# A helical minibinder on the surface of MbtH

The starting design is an 88-residue minibinder modelled against the protein MbtH from Mycobacterium bovis. Its first helix lies across a strand of the target, the following loop and second helix meet the target's N-terminal segment, and the third helix rests against a loop near the C-terminus.

Target sequence: MSTNPFDDDNGAFFVLVNDEDQHSLWPVFADIPAGWRVVHGEASRAACLDYVEKNWTDLRPKSLRDAMAED

Starting design: QKSPRALIAEILMEVNGYFAALNAGIPPEFSTRELARDVRRKIRANRVDIDPELLALLRAHKAAVTEPRVRKKYEEFIRNLKEELKKN

This is the structural model for those sequences.
């Protein structure tokens, strides 16, 4: 049994996203932190990972992507 | 068996969750060293070489952390992870 709630295959999760397009697994029993919004879930860990594989196509933070696209 | 990209995304999401909790004043009940050990175990279980790409993305994600205390903990995590990745 893992003591890491983010790595619990039996847990229920949200996928959260912030303004930097960073994605996070978040256990549903914890309050959602300011600056993050739910984009998927409540779902199993596996379903959240499947969502992310299909939807988080550029893993770089938005500010880095924007900096590299200009100049 | 996960692709390297899928594994990197999974690890980034776990790390982002850890530091979002820390930044929100909800400190996880495990340390940055324990997080680094968990990441190493996940990498080794998948038998892929993602170390340089993962570290580069972790550093890029650190740049988005604005709270100095949280950024210092993120730097500690990166140092712990680099130490863990040296192990066989």
């Amino acid at each position: 049994m893992s003591t890491n709630p983010f790595d619990d295959d039996n847990g229920a999760f949200f996928v959260l996203v912030n303004d930097e397009d960073q994605h996070s697994l978040w256990p549903v029993f914890a309050d959602i932190p300011a600056g993050w919004r739910v984009v998927h879930g409540e779902a199993s860990r596996a379903a959240c990972l499947d969502y992310v594989e299909k939807n988080w196509t550029d893993l770089r933070p938005k500010s880095l992507r924007d900096a590299m696209a200009e100049d | 068996q996960k692709s390297p990209r899928a594994l990197i995304a999974e690890i980034l999401m776990e790390v982002n969750g850890y530091f979002a909790a820390l930044n929100a004043g909800i400190p996880p009940e495990f340390s940055t060293r324990e997080l680094a050990r968990d990441v190493r175990r996940k990498i080794r279980a998948n038998r892929v070489d993602i170390d340089p790409e993962l570290l580069a993305l972790l550093r890029a994600h650190k740049a988005a952390v604005t709270e100095p205390r949280v950024r210092k903990k993120y730097e500690e995590f990166i140092r712990n992870l680099k130490e863990e990745l040296k192990k066989n």

Every structure and every verdict on binding here comes from calculation, not experiment. Each round edits the reference, the best design so far. Edited positions belong to the binder, and the partners they touch belong to MbtH.

## The central strand and its flanks

Round 1 tests M13W+E14Q in helix 1. Met13 lies against the target strand from His23 to Leu25 and reaches Leu49, Val52 and Trp56, while Glu14 forms a salt bridge with Arg45. The pair underperforms in silico. Trp13 gains Arg45 and Cys48 but leaves Trp56, and Gln14 only grazes its neighbors. An awkward fit for the rigid indole is one plausible cause.

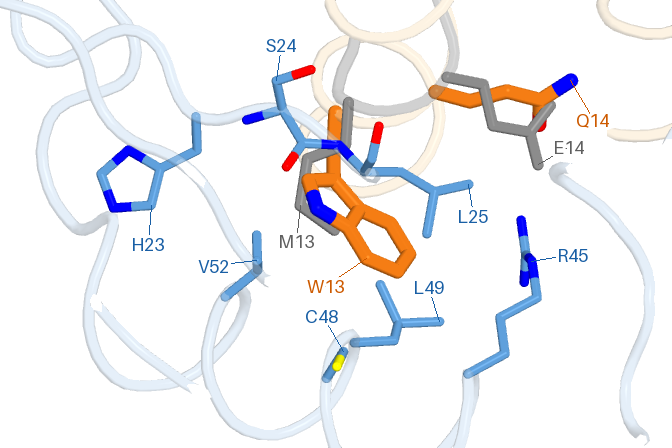
M13W+E14Q near MbtH Leu25, Arg45 and Val52, with old side chains gray, new ones orange and target residues blue. Here and below, any dashes link polar atoms that lie close in one sampled model; the text follows the consensus of the predictions, so the two can differ.

Round 2 makes F30Y+H61W. In the binder loop, Phe30 covers Asn4, Pro5 and Phe6; on helix 3, His61 touches Gln22, Trp56 and Pro61 and hydrogen-bonds to the Leu59 backbone. The change is predicted to be neutral. Trp61 keeps that bond and adds Glu20 and Arg60, whereas Tyr30 retains only Asn4, so gains and losses may cancel.

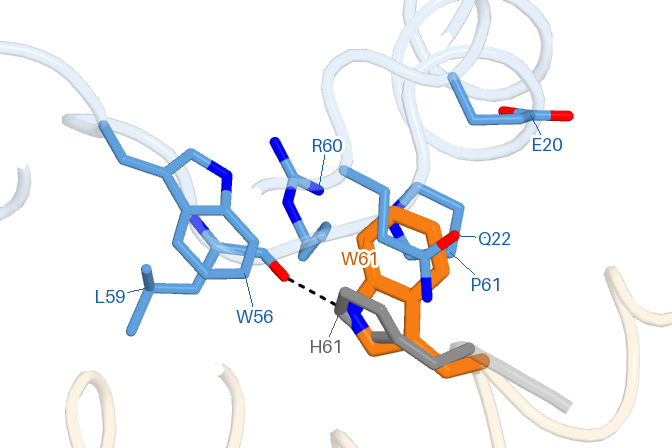
H61W among MbtH Gln22, Trp56, Leu59 and Pro61.

Round 3 brings A21M+P28I. Ala21 of helix 1 touches Trp26, and Pro28 in the loop has no steady partner. The pair is predicted to strengthen binding and becomes the reference. Met21 spans Phe6, Trp26 and Pro27, Ile28 meets Pro5, and binder Tyr18 and Ile26 gain Phe6 and Trp26, respectively. Fuller burial of this nonpolar patch probably explains the gain.

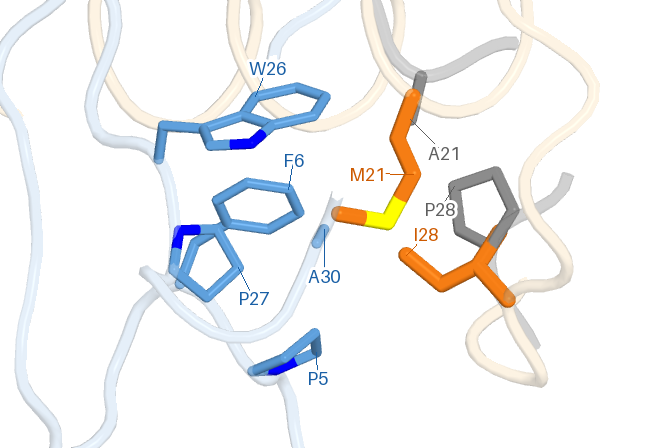
A21M+P28I beside MbtH Pro5, Phe6, Trp26 and Pro27.

Round 4 tries M13A+F30L, shortening the methionine over the strand and replacing a ring that now touches Thr3 and Asn4. The calculation slightly favors the pair, and both edits are carried forward. Ala13 keeps Ser24 and the backbone hydrogen bond to Leu25, while Leu30 touches Asn4. A small side chain may let helix 1 sit more comfortably, though the contacts alone do not explain the gain.

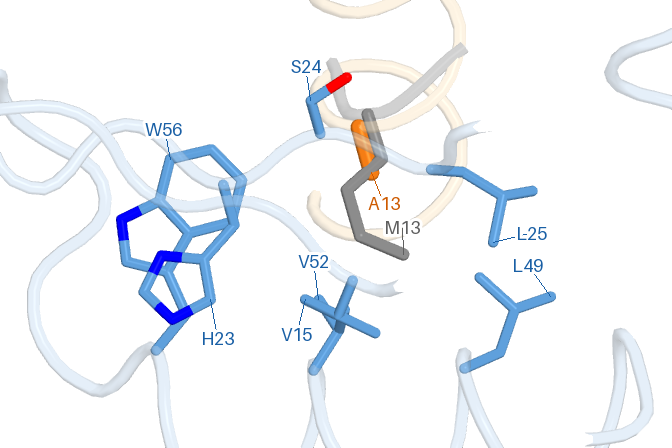
M13A facing MbtH Ser24, Leu25, Val52 and Trp56.

Round 5 combines G17S+H61Y. The Gly17 backbone in helix 1 hydrogen-bonds to Ser24, and His61 bonds to Gln22 and Leu59. The predicted effect is negligible. Ser17 reaches Phe6 and Trp26 and bonds to Ser24 and the Leu25 backbone. Tyr61 gains Arg60 but gives up Trp56 and the Gln22 bond, apparently an even exchange overall.

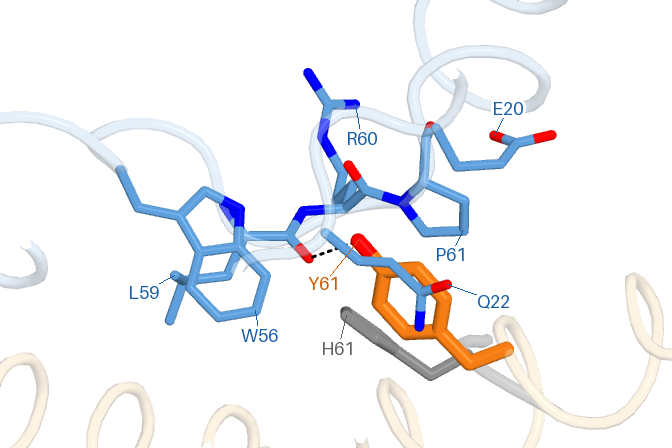
H61Y near MbtH Gln22, Trp56, Leu59 and Arg60.

Round 6 applies R5N+G17Y. Arg5, early in helix 1, bonds to the Trp56 and Thr57 backbones and lies along Leu59; Gly17 faces Ser24. The edits are predicted to weaken binding. Asn5 keeps only the Thr57 bond, Tyr17 extends among Pro5, Phe13 and Trp26, and binder Glu10 loses its salt bridge to Arg45. The ring may displace the helix, or the shorter Asn5 may anchor it less well.

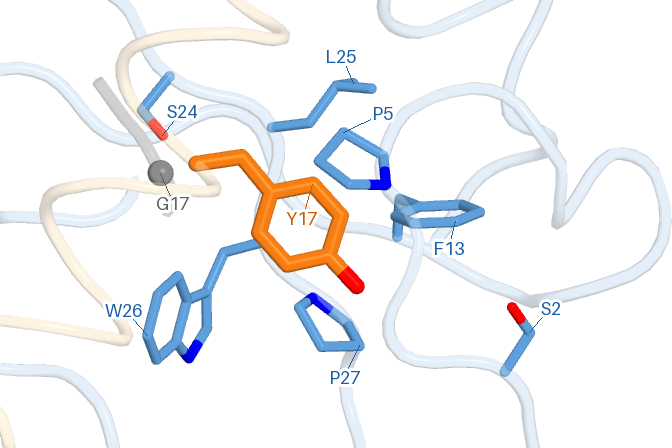
G17Y among MbtH Pro5, Phe13, Ser24 and Trp26.

## The N-terminal segment and the Pro61 loop

Round 7 makes P4A+L30F. Pro4 in helix 1 has no lasting contact, and Leu30 touches Asn4. The variant matches the reference in silico. Ala4 remains unengaged, and Phe30 spreads over Ser2 to Asn4. That restoring the ring matters so little hints that M13A supplied the gain in round 4.

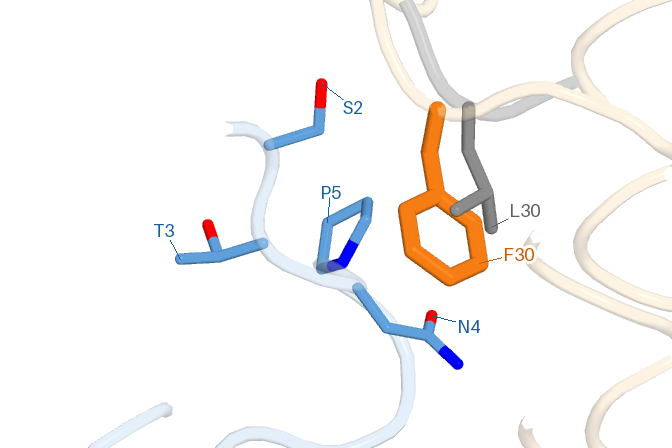
L30F beside MbtH Ser2, Thr3 and Asn4.

Round 8 tests A6H+A64N. Ala6 of helix 1 touches Glu53, and Ala64 of helix 3 just brushes Glu20 and Gln22. The predicted effect is slightly negative. His6 still meets Glu53, while Asn64 engages both its neighbors and hydrogen-bonds to Gln22. These contacts offer no clear reason for the decline.

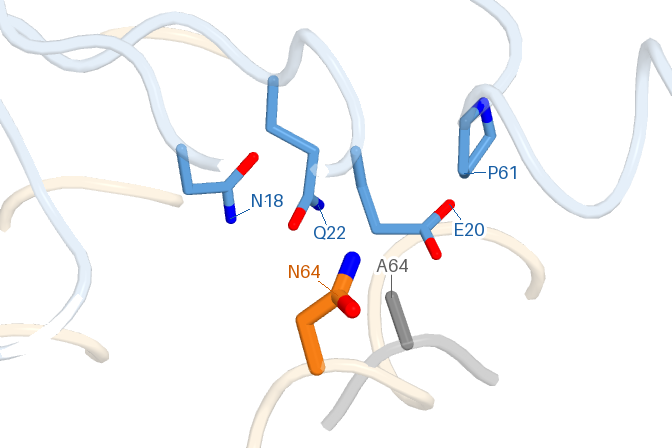
A64N near MbtH Glu20, Gln22 and Pro61.

In round 9, E14Q+L30F alters the leucine on Asn4 and a glutamate that touches Phe6 and pairs with Arg45, close to the like-charged Asp7. The calculation shows no preference. Gln14 keeps Phe6 and hydrogen-bonds to Arg45, and Phe30 stays on Asn4. The charge at position 14 seems dispensable, which points toward Trp13 as the liability in round 1.

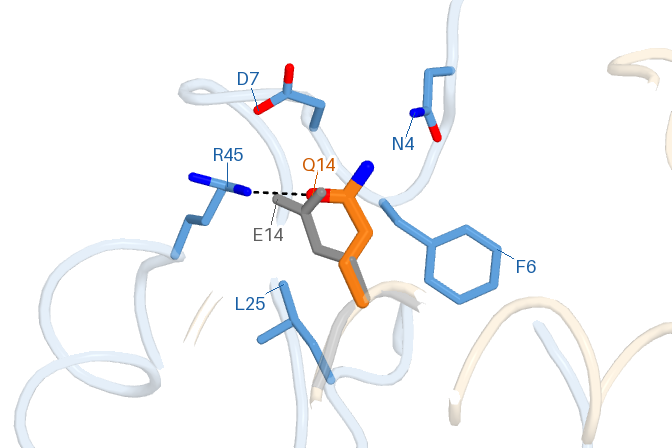
E14Q among MbtH Phe6, Asp7 and Arg45.

Round 10 tries R5Y+A60I. Arg5 holds the Trp56 and Thr57 backbones, and Ala60 of helix 3 rests on Pro61. Predicted binding is about the same. Tyr5 preserves the Trp56 bond and covers Thr57 and Leu59, while Ile60 adds Leu64. A long side chain with a hydrogen-bond donor may be enough to stand in for arginine.

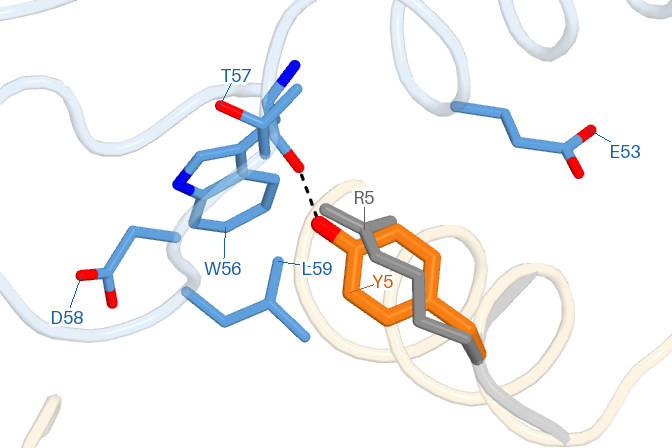
R5Y along MbtH Trp56, Thr57 and Leu59.

Round 11 introduces N16S+M21A. Asn16 of helix 1 bonds to the His23 backbone, and Met21 covers Phe6, Trp26 and Pro27. The pair is predicted to be neutral. Ser16 maintains the strand bond, and Ala21 keeps only Trp26. The methionine's reach may therefore have been the lesser part of round 3.

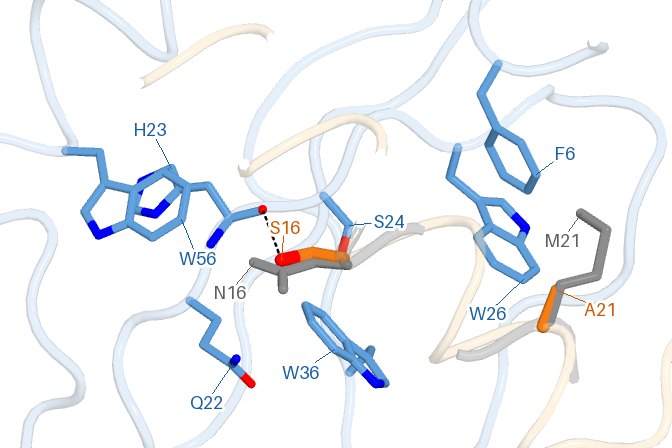
N16S+M21A near MbtH Phe6, His23, Ser24 and Trp26.

## Around Phe6 and across to Leu59

Round 12 makes Y18F+E34D. Tyr18 in helix 1 leans on Phe6, and Glu34 in helix 2 has no regular partner. The variant performs like the reference in silico. Phe18 retains Phe6, and Asp34 meets Ser2, suggesting that the tyrosine hydroxyl contributes little.

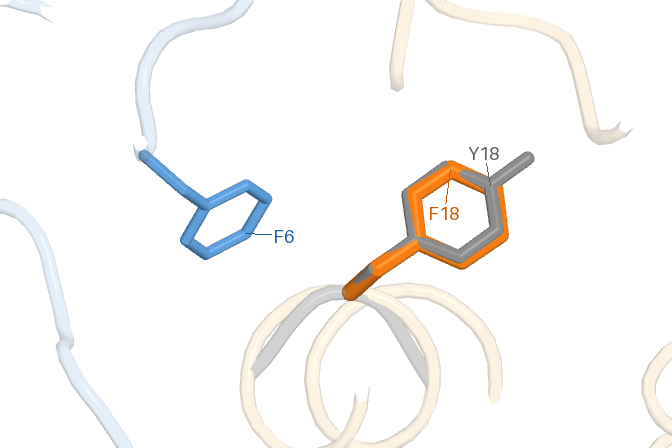
Y18F against MbtH Phe6.

Round 13 pairs I28R+A60I. Ile28 sits on Pro5 and Phe6 in this reference, and Ala60 on Pro61. The calculation disfavors the change. Arg28 finds no stable contact, Ile60 again reaches Leu64, and binder Arg5 loses its bonds to the target backbone. Since A60I is tolerated in round 10, the likelier cause is a charged residue replacing nonpolar cover.

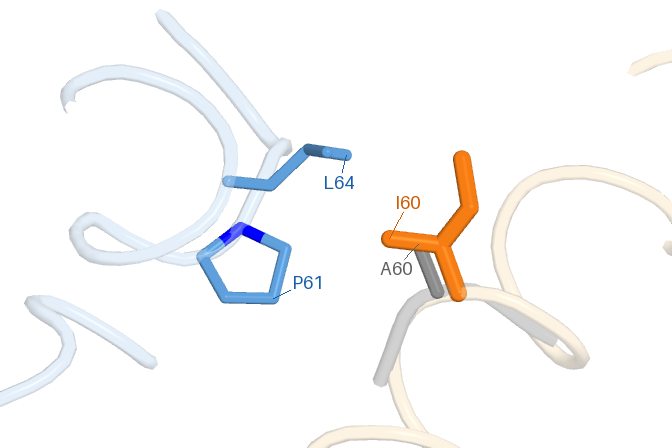
A60I beside MbtH Pro61 and Leu64.

Round 14 tests E14L+L57W. Glu14 pairs with Arg45, and Leu57 of helix 3 touches Leu59 and Arg60. Little changes in predicted binding. Leu14 contacts Phe6 and Asp7, and Trp57 finds no new partners. Relief from repulsion by Asp7 may offset the lost salt bridge.

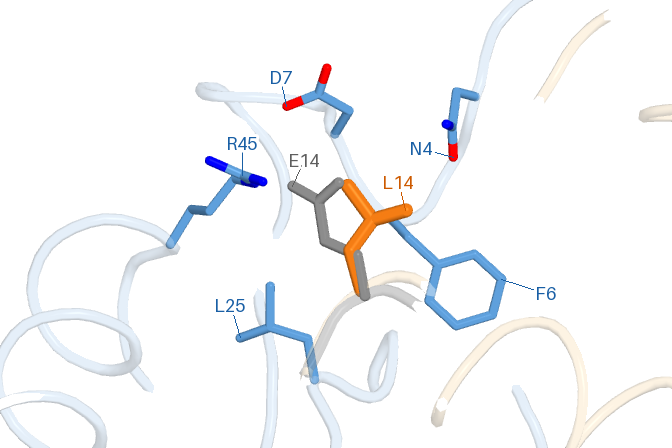
E14L among MbtH Phe6, Asp7 and Arg45.

Round 15 applies M21A+I28P, restoring the starting residues at two positions that together cover Pro5, Phe6, Trp26 and Pro27. This is predicted to be deleterious. Ala21 touches only Trp26, and Pro28 disengages. Because M21A is tolerated in round 11, losing Ile28 probably accounts for most of the cost.

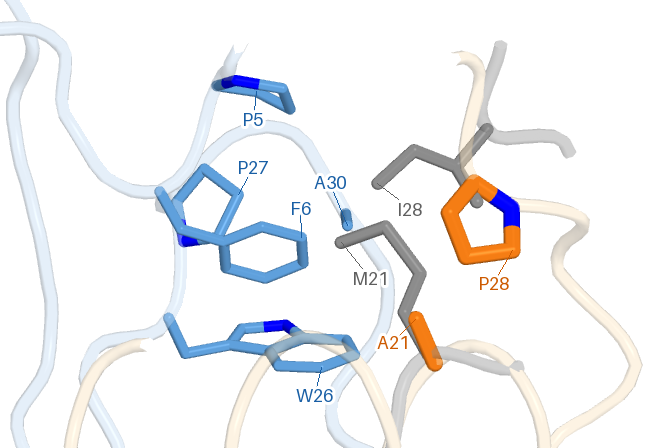
M21A+I28P beside MbtH Pro5, Phe6, Trp26 and Pro27.

Round 16 edits helix 2 with R33K+D38Q. Arg33 makes no persistent contact, and Asp38 hydrogen-bonds to Asn4. The predicted effect is neutral. Lys33 stays free and Gln38 keeps the bond, which appears to need a polar group rather than a charge.

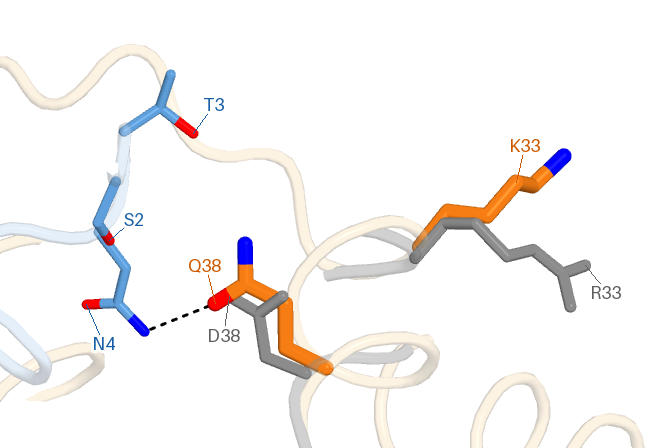
R33K+D38Q with MbtH Ser2, Thr3 and Asn4.

Round 17 combines M21A+A64T. Met21 lies over Phe6, Trp26 and Pro27, while Ala64 skims Glu20 and Gln22. The calculation rates the variant level with the reference. Thr64 contacts Glu20 and Pro61 and bonds to Gln22, as Ala21 withdraws to Trp26. A small gain could be masking a small loss.

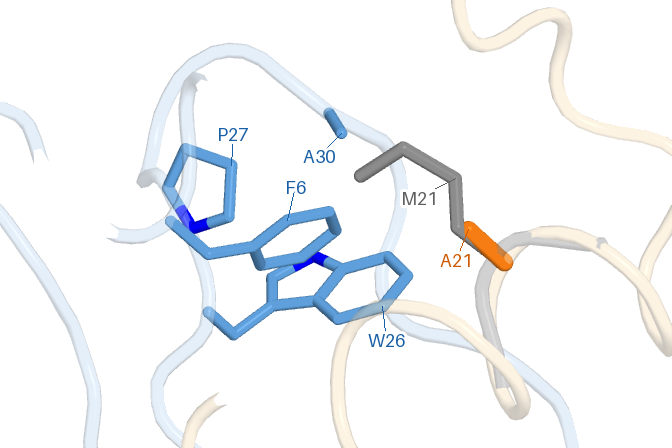
M21A near MbtH Phe6, Trp26 and Pro27.

Round 18 makes E14I+A64T, replacing the glutamate among Phe6, Asp7 and Arg45 and the alanine at the edge of Glu20 and Gln22. The variant slightly outperforms the reference in silico and takes its place. Ile14 rests on Phe6, and Thr64 fits against Glu20, Gln22 and Pro61, again bonding to Gln22. Both may help, but neither is isolated, and the neutral rounds with Gln14 and Leu14 suggest that removing the charge is not sufficient.

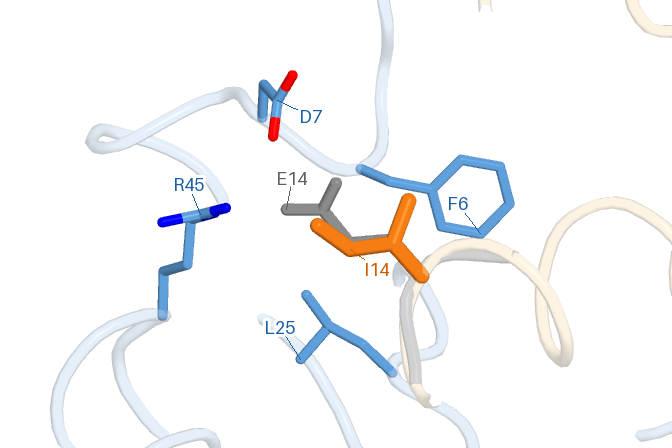
E14I among MbtH Phe6, Asp7, Leu25 and Arg45.

Round 19 tries L12H+Y18L in helix 1. Leu12 lies against Trp56 and Leu59, and Tyr18 against Phe6. The predicted effect is negative. His12 loses Leu59, and binder Arg5 releases Thr57 and Leu59, while Leu18 keeps Phe6 and adds Asn4. A polar ring probably suits the Leu59 surface poorly, although losing the aromatic side chain at position 18 may also count.

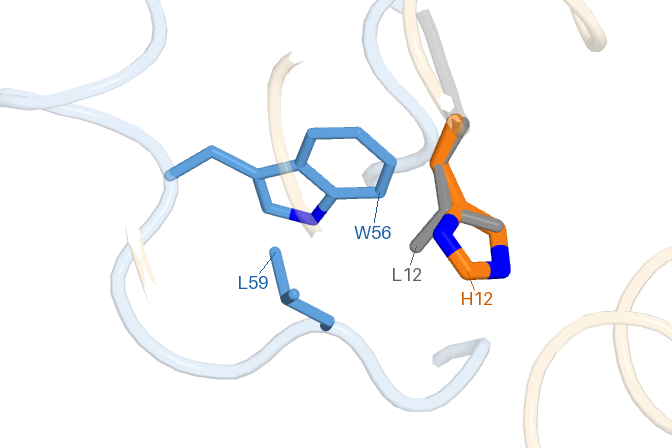
L12H beside MbtH Trp56 and Leu59.

## The whole interface

The best design is that of round 18, carrying M13A+E14I+A21M+P28I+F30L+A64T. It far outperforms the start in silico, and its interface is predicted with confidence.

Final design: QKSPRALIAEILAIVNGYFAMLNAGIPIELSTRELARDVRRKIRANRVDIDPELLALLRAHKATVTEPRVRKKYEEFIRNLKEELKKN

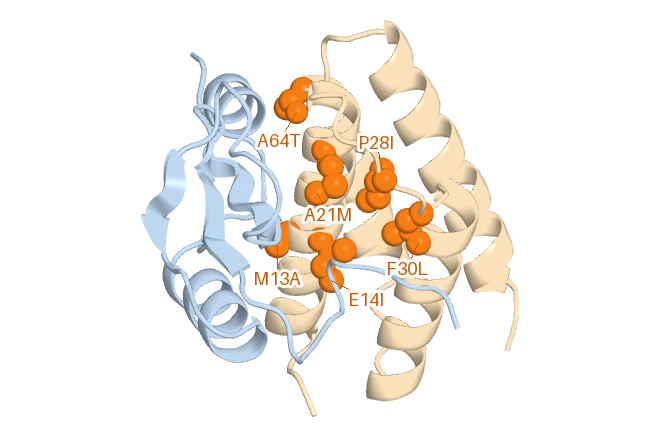
The final complex, with MbtH pale blue, the binder pale orange and side chains that differ from the start as orange spheres.

The predictions favor a first helix seated close on the MbtH strand from His23 to Leu25. Binder positions 13 and 17 supply backbone hydrogen bonds and appear best kept small, while position 16 accepts asparagine or serine.

Over target Phe6 and Trp26, the calculations favor nonpolar cover. The strongest case is for binder Ile28, supported by an aromatic ring at 18 and, less certainly, Ile14 and Met21. Around target Trp56 and Leu59, they favor leucine at binder position 12 and a long hydrogen-bond donor at 5. Binder His61 and Thr64 link target Gln22 and Pro61, and larger rings that donate a hydrogen bond are tolerated at 61.

Because the edits come in pairs, the cautions are inferences. The predictions argue against bulky rings at binder positions 13 and 17, arginine or proline at 28, histidine at 12 and a short side chain at 5. Enlarging positions 30, 57, 60 or 61 brings no evident predicted benefit.